The target was a STAS/SEC14 domain-containing protein from Sphingomonas.

Target sequence: MYSITTEPARKLVRLKLMGMLSREQVAALYHEEHLAIRAMHCRPGDHLCIVDLTECPLQLQDVANAFQLGIKSDAKAKRLAMFTGQALGRMQARRIARERDEVMIFERREEAEAWLFADEARSAA

Starting antibody Fv, with the heavy and light chains each numbered sequentially: VH: EVQLVESGGGVVQPGRSLRLSCAASGFTISDSDMHWVRQAPGRGLEWVAVIWVIFDVQHYVDSVKGRFTISRDNSKNTLYLQMNSLRAEDTAVYFCASINLLDPENFDYWGQGTLVTVSS VL: DIQMTQSPSSLSASVGDRVTITCRASQSGISIVNWYQQKPGKAPNLLIFAFSDLQSGVPSRFSGSGSGTEFTLTISSLQPEDFAAYYCLQLTAYPNTFGQGTRLEIK

Computed backbone of the complex, before any changes:
Amino acid sequence: MYSITTEPARKLVRLKLMGMLSREQVAALYHEEHLAIRAMHCRPGDHLCIVDLTECPLQLQDVANAFQLGIKSDAKAKRLAMFTGQALGRMQARRIARERDEVMIFERREEAEAWLFADEARSAA
Amino acid sequence: EVQLVESGGGVVQPGRSLRLSCAASGFTISDSDMHWVRQAPGRGLEWVAVIWVIFDVQHYVDSVKGRFTISRDNSKNTLYLQMNSLRAEDTAVYFCASINLLDPENFDYWGQGTLVTVSS
Amino acid sequence: DIQMTQSPSSLSASVGDRVTITCRASQSGISIVNWYQQKPGKAPNLLIFAFSDLQSGVPSRFSGSGSGTEFTLTISSLQPEDFAAYYCLQLTAYPNTFGQGTRLEIK
């Protein structure tokens, strides 16, 4: 199961993954993400993305492969943060996203948000 | 110098089959969602089908479900529409189109169409 | 299915006029609407994507706006080459759907 929400003023996509996914859900997730990015009028590299993996167990290999294939066609973000407290979950996320330089993986939500919104923090200082 | 060239149209009797082809050059069809759109003579545009980049997921307009199949052969850079159990209301010019939600400036391309006429 | 009701169905106008064409969606939540121009015997050409973004190479006299259920294409100063049919296409929901079209004639 997954959810997608946006914050257009921040050009932000919020994605949460929950439980075991199917290949069909992975395809739908990428398509809905593309709709969300387009609805914010973002060009490639404009948007921010945060992925909550805290309720996402280690996925079976066929689903992990599906994510890996999908990420090749996915829109490049300005920055994309993922977070989970589970070490094996972080290892799987790094393997899936290893070809994307704009992706960082964190243990905690606060660390992910601090990195993701660094431009806002710099302007406030 | 992107080109999409449709072929395989013609005159057929109701109940027969045709396969349309759309040969692409100047871009790779696996990089964009590919669509078929049709236009009956003197009528407006009607969306028919899509095949997604992501896992070749397919969607169809209800009037063609179970009769038409969209597919592609990436090694030939070619999109197909298999049309079975053709009906008179399927008579139209069929366009293939690349329509990309993420980068429409680089991936909105259309062919010039191929005519399918279904008549007894 | 989302119906896109396009109006007017045909329109005559003079060079220099401001022209407005509207598509109304049968449901709310439509966020991705493209506008296409089609000249006789030719394939459609993209003018506007995501209801308001101008395609590269399209003259700035074309603009799009809208939200919710109502989407508008505007030509601010009609030119002779703008004689064509115009279609909206929603890409938010499947099946994707076109409006019925608007034939624009220049007098």

All structures and binding effects described here were predicted by computer, and none is an experimental finding.

Round 1 changed heavy-chain tryptophan 52 to leucine in CDR-H2, which was predicted to make binding weaker. Trp52 had rested against Ala27, Ala28 and His31 on a target helix, whereas leucine only grazed Ala27. Neighboring contacts shifted too, with heavy Leu101 leaving target Leu35. Alanines leave a helix surface exposed, and a broad ring probably covered it better than a short, branched side chain could. The starting design remained the template.

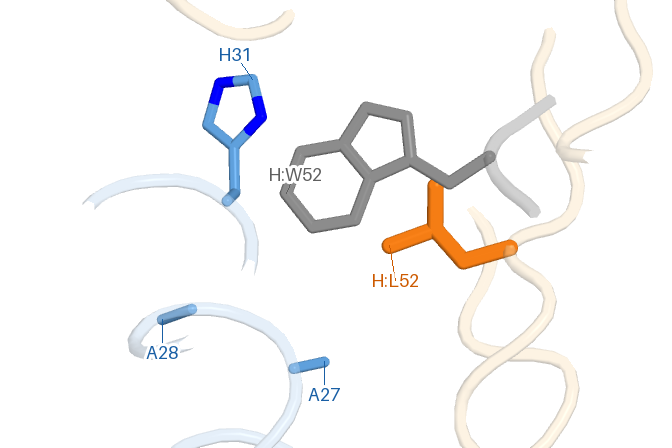
Heavy tryptophan 52 to leucine beside target Ala27, Ala28 and His31, with the old side chain gray, the new one orange and target residues blue. Only one of the repeated predictions is pictured each time, with dashes for its possible hydrogen bonds; the text goes by what most predictions agree on, which may be fewer bonds.

Round 2 changed light-chain threonine 92 to glycine in CDR-L3. The predicted interface was likely better than the template's. Both residues only brushed target Leu35, so local contacts did not explain the gain. Elsewhere, heavy Ile54 and Leu101 reached target His34 and heavy Pro104 met target Arg43, while several contacts disappeared, including the salt bridge from light Asp53 to target Arg38. Glycine may have let the loops settle differently. This variant became the template.

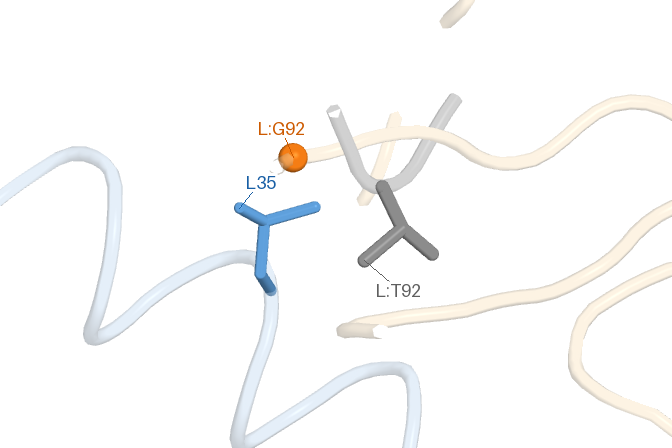
Light threonine 92 to glycine near target Leu35.

Round 3 combined heavy tryptophan 52 to leucine with heavy asparagine 100 to threonine in CDR-H3. The variant's predicted grip was far looser than before, and no reliable bound arrangement emerged. In the template, Trp52 hydrogen-bonded to target His31 besides covering its helix, while Asn100 lay just within reach of target Arg38. Losing the ring was a plausible cause, but this round could not separate the two substitutions.

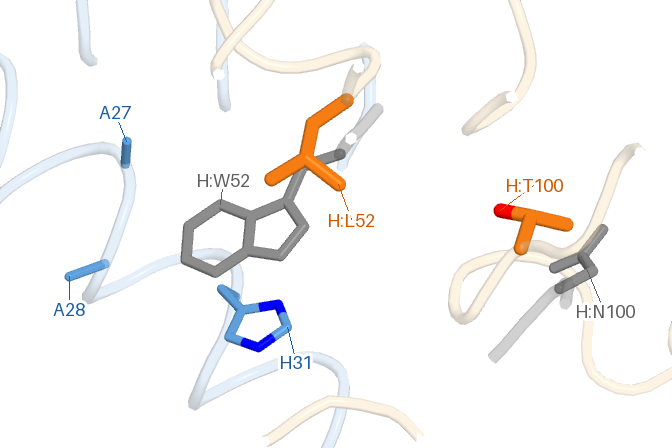
Heavy tryptophan 52 to leucine and asparagine 100 to threonine, with target Ala27, Ala28 and His31.

Round 4 made heavy tryptophan 52 to leucine alone, now with light Gly92 present. The predicted consequence was greatly weakened binding. Leucine still lay against target His31 but lost both alanines and, having no side-chain donor, the hydrogen bond. Heavy Pro104 and Phe107 also came away from target Arg43 and Arg38, respectively. This substitution was thus enough for a large loss without any change at position 100.

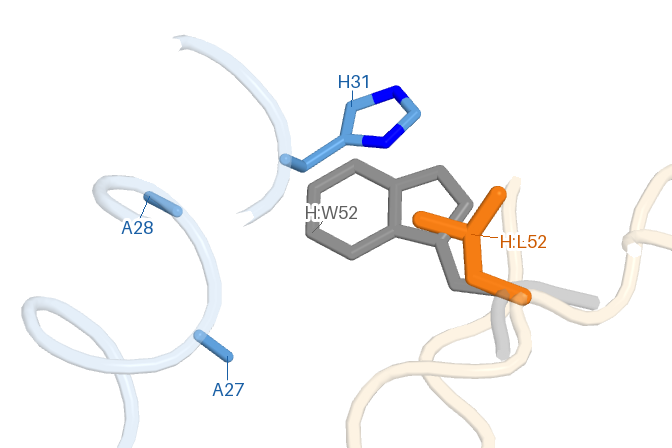
Heavy tryptophan 52 to leucine next to target Ala27, Ala28 and His31.

Round 5 changed heavy leucine 101 to isoleucine in CDR-H3. On this prediction, binding would be weaker. Isoleucine kept leucine's packing with target His34 and Leu35 and its backbone hydrogen bond to target Arg38, and even added packing there. Although the light chain gained contacts, heavy Ile54, Pro104 and Phe107 each lost one. Branching closer to the backbone may have nudged the heavy loops out of position.

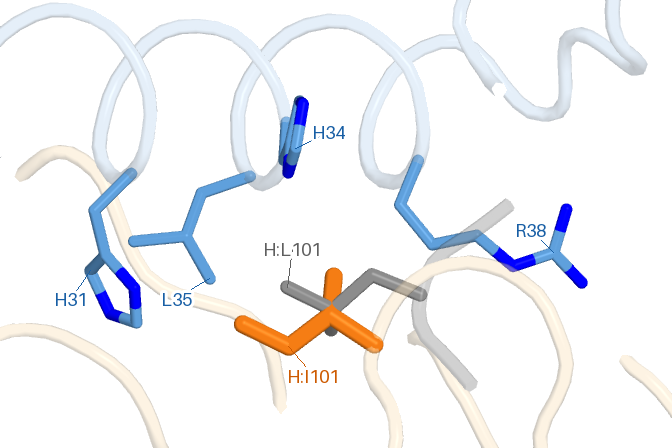
Heavy leucine 101 to isoleucine among target His31, His34, Leu35 and Arg38.

Round 6 paired heavy tryptophan 52 to leucine with heavy asparagine 100 to valine. The modelled interface was likely far worse than the template's, and the antibody could not be placed with confidence. Valine, like threonine, failed to make up for the missing ring. Since Leu52 was already so costly, little could be inferred about position 100.

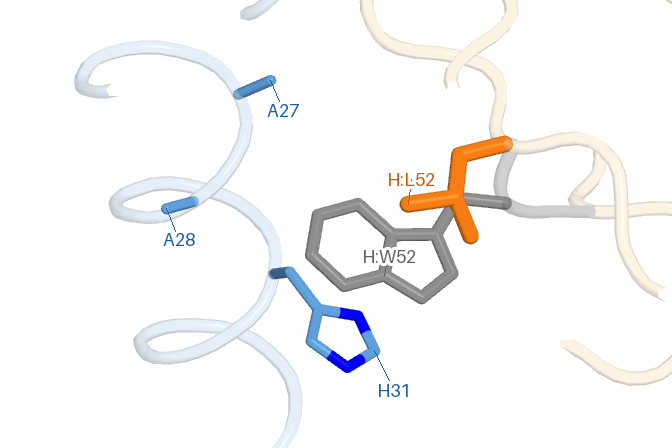
Heavy tryptophan 52 to leucine by target Ala27, Ala28 and His31.

Round 7 changed light aspartate 53 to asparagine in CDR-L2. The computed grip on the target was looser than before. Both side chains packed against and hydrogen-bonded to His41 in a target loop, so the contacts offered no explanation. One possibility was that a side chain held this close to target His41 and Arg38 was better tolerated with a negative charge.

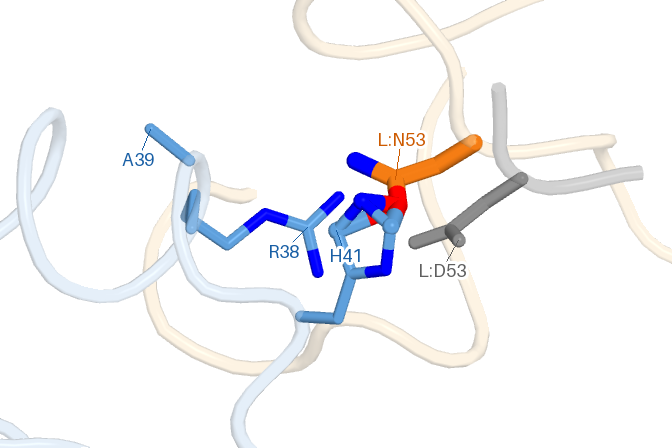
Light aspartate 53 to asparagine near target Arg38, Ala39 and His41.

Round 8 combined light alanine 50 to isoleucine with light aspartate 53 to asparagine, both in CDR-L2. The expected consequence was greatly weakened binding, with no dependable model of the complex. Ala50 had sat against target Arg38, and Asp53 against target His41. The loss exceeded that from Asn53 alone, suggesting that isoleucine was too bulky for the space beside Arg38.

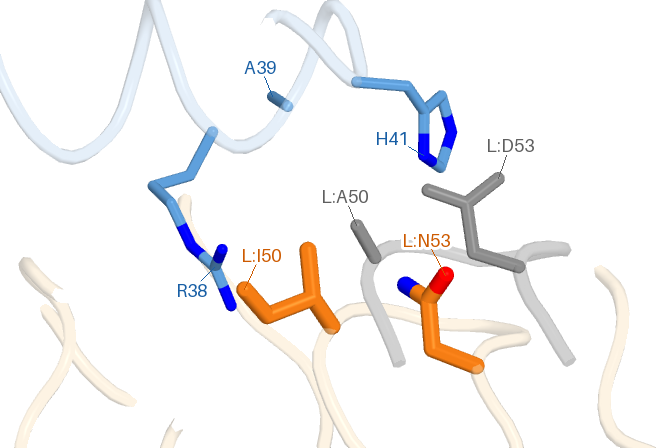
Light alanine 50 to isoleucine and aspartate 53 to asparagine, with target Arg38, Ala39 and His41.

Round 9 made heavy phenylalanine 107 to leucine in CDR-H3 and light tyrosine 94 to phenylalanine in CDR-L3. Together they were predicted to make binding weaker. Phe107 had packed on target Arg38, a pairing that suits an aromatic ring, but leucine found no lasting contact. Phe94 leaned on target His31 but lacked the hydroxyl for tyrosine's hydrogen bond to it. Either loss could have mattered.

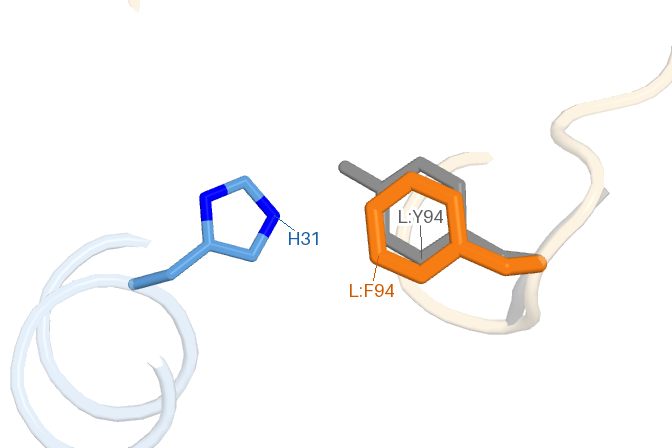
Light tyrosine 94 to phenylalanine beside target His31.

Round 10 changed heavy leucine 101 to proline. The predicted interface was likely worse than the template's. The backbone hydrogen bond to target Arg38 survived, but the packing with target His34 and Leu35 did not, presumably because proline's ring folds back and cannot reach as far. As with isoleucine, heavy Ile54 lost target His34 and heavy Phe107 lost target Arg38.

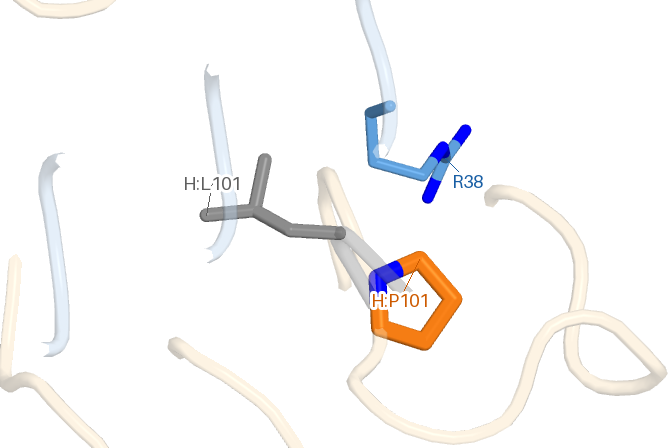
Heavy leucine 101 to proline near target Arg38, with the old binder laid onto the new pose.

Round 11 made heavy isoleucine 54 to phenylalanine in CDR-H2 and heavy leucine 102 to phenylalanine in CDR-H3. The modelled grip was looser than before. Phe54 added target His31, Gly70 and Ser73 to isoleucine's Ala27, Tyr30 and His34. Phe102 added target Ser73 and Asp74 to leucine's His34 and Ala75. However, heavy Leu101 lost target His34, and heavy Phe107 and light Ala50 both lost target Arg38. One or both rings may have won their extra contacts by displacing other parts of the antibody.

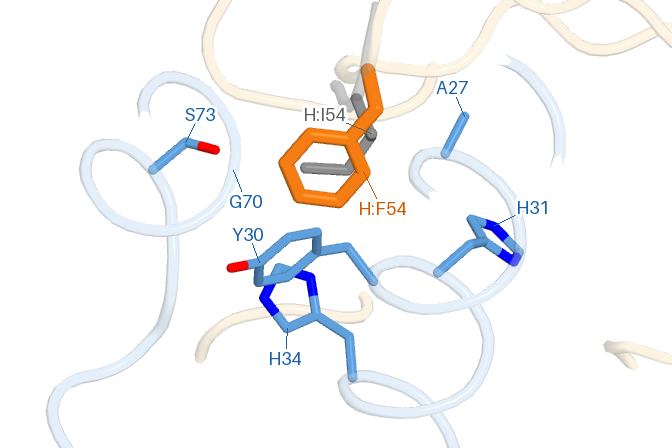
Heavy isoleucine 54 to phenylalanine among target Ala27, Tyr30, His31, His34, Gly70 and Ser73.

Round 12 changed heavy leucine 101 to glutamate. The computed consequence was greatly weakened binding, and the complex had no trustworthy geometry. Although target Arg38 was close, Leu101 had hydrogen-bonded to it through the backbone while its side chain lay on target His34 and Leu35. Burying a carboxylate against that patch probably cost more than the nearby positive charge could repay.

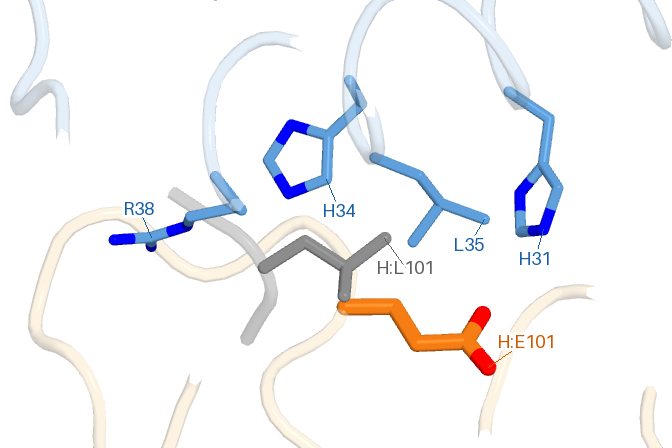
Heavy leucine 101 to glutamate with target His31, His34, Leu35 and Arg38.

Round 13 changed light aspartate 53 to glycine. On this prediction, binding would be stronger. Glycine gave up aspartate's hydrogen bond and hardly met target His41, but the backbone of light Ala50 now bonded to that histidine. Light Tyr94 gained packing on target His31, while heavy Leu101 lost its bond to target Arg38. Removing the side chain may have let His41 approach the loop's backbone, which asparagine, being aspartate's size, would not have allowed. Gly53 was carried into the template.

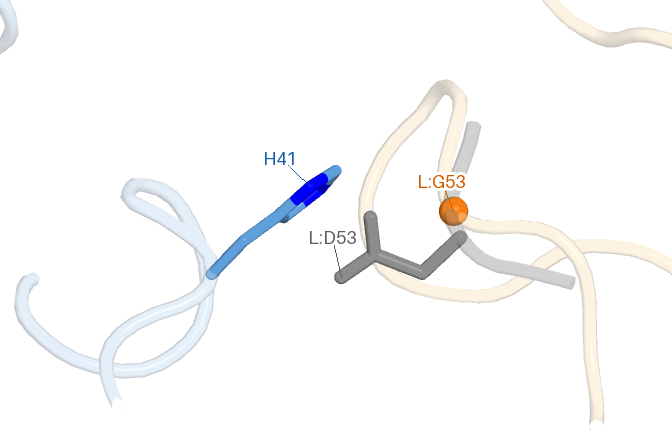
Light aspartate 53 to glycine beside target His41.

Round 14 changed heavy tryptophan 52 to isoleucine. The predicted interface was likely far worse than the template's. Isoleucine retained packing on target His31 but lost the hydrogen bond and both target Ala27 and Ala28, and heavy Phe55 slipped off target Gly70. The resemblance to leucine suggested that a hydrophobic side chain was not enough without tryptophan's breadth or its ring NH.

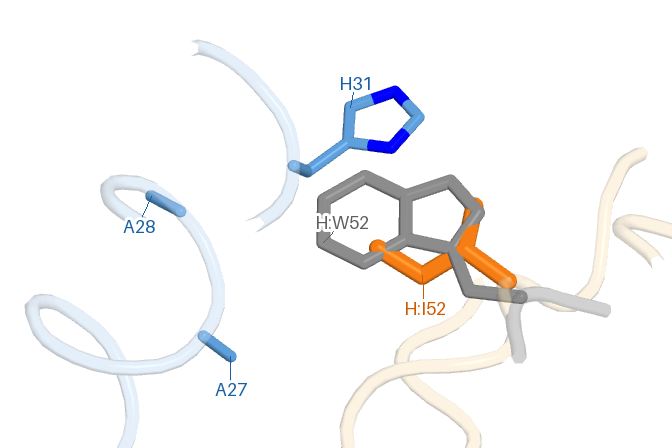
Heavy tryptophan 52 to isoleucine facing target Ala27, Ala28 and His31.

Round 15 combined heavy aspartate 33 to glutamate in CDR-H1 with light alanine 50 to glycine. The expected grip was far looser than before. The longer Glu33 hydrogen-bonded to target His31, which aspartate had only skimmed. Gly50 kept the backbone bond to target His41 but no longer packed on target Arg38. Meanwhile, heavy Trp52 lost target Ala28 and heavy Ile54 lost target Ala27 and Tyr30, though heavy Phe55 gained contacts. Glutamate may have disturbed CDR-H2, or the missing methyl may have mattered; neither substitution was tried alone.

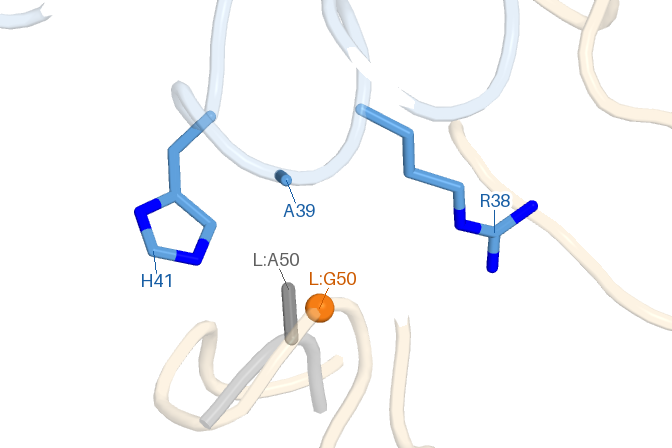
Light alanine 50 to glycine near target Arg38, Ala39 and His41.

Round 16 made light alanine 93 to valine and light proline 95 to glutamine, both in CDR-L3. The predicted consequence was strengthened binding. Ala93 had made no stable contact, whereas the larger valine reached target Ala28 and Glu32. Neither residue at position 95 held a steady contact. Light Tyr94 moved from target His31 to Ala28, and light Ile32 gained target Ala39. Valine's reach was the visible change, but replacing proline could have freed the loop, so the credit belonged to the pair. Both were kept.

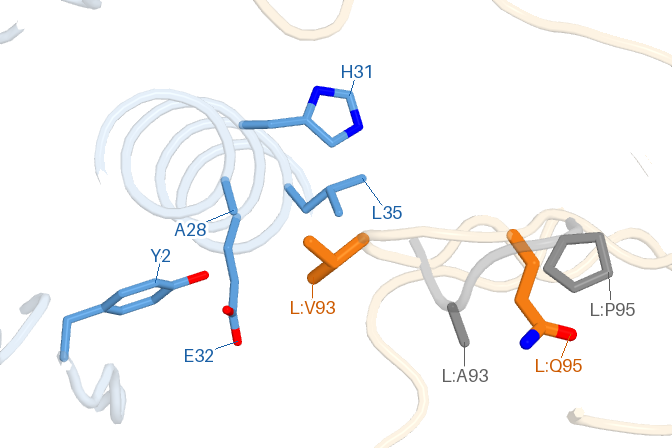
Light alanine 93 to valine and proline 95 to glutamine with target Tyr2, Ala28, His31, Glu32 and Leu35, the old binder laid onto the new pose.

That variant was the best overall, carrying Gly53, Gly92, Val93 and Gln95, all on the light chain. Its interface was modelled with confidence, and its predicted binding was far better than the starting design's.

Final sequence: VH: EVQLVESGGGVVQPGRSLRLSCAASGFTISDSDMHWVRQAPGRGLEWVAVIWVIFDVQHYVDSVKGRFTISRDNSKNTLYLQMNSLRAEDTAVYFCASINLLDPENFDYWGQGTLVTVSS VL: DIQMTQSPSSLSASVGDRVTITCRASQSGISIVNWYQQKPGKAPNLLIFAFSGLQSGVPSRFSGSGSGTEFTLTISSLQPEDFAAYYCLQLGVYQNTFGQGTRLEIK

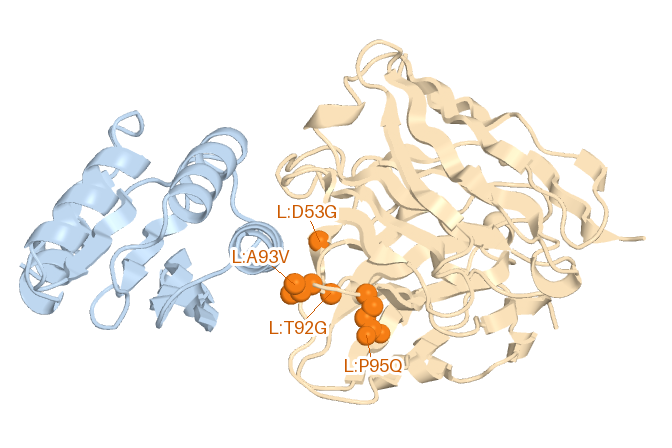
The whole final complex, with the target pale blue, the binder pale orange and side chains that differ from the start as orange spheres.

The predictions favored a binder that covered the target's helical face from Ala27 to Ala39 with closely fitting, mostly nonpolar side chains. The clearest preferences were for tryptophan at heavy 52, over target Ala27, Ala28 and His31, and leucine at heavy 101, against target His34 and Leu35. Heavy Ile54, Phe55 and Leu102 extended that cover. Target Arg38 was surrounded by the rings of heavy Phe107 and light Phe49 and by light Ile32, while heavy Glu105 supplied a salt bridge to target Arg43. On the light chain, the predictions favored glycine at 53, with the Ala50 backbone bonding to target His41, glycine at 92, and Val93 together with Gln95.

They disfavored leucine or isoleucine at heavy 52, isoleucine, proline and especially glutamate at heavy 101, and asparagine at light 53. Paired substitutions gave less certain warnings against enlarging heavy 54 and 102, resizing light Ala50, lengthening heavy Asp33, or removing the heavy Phe107 ring and the light Tyr94 hydroxyl. Extra contacts at one position were not enough to improve predicted binding when the surrounding loops lost theirs.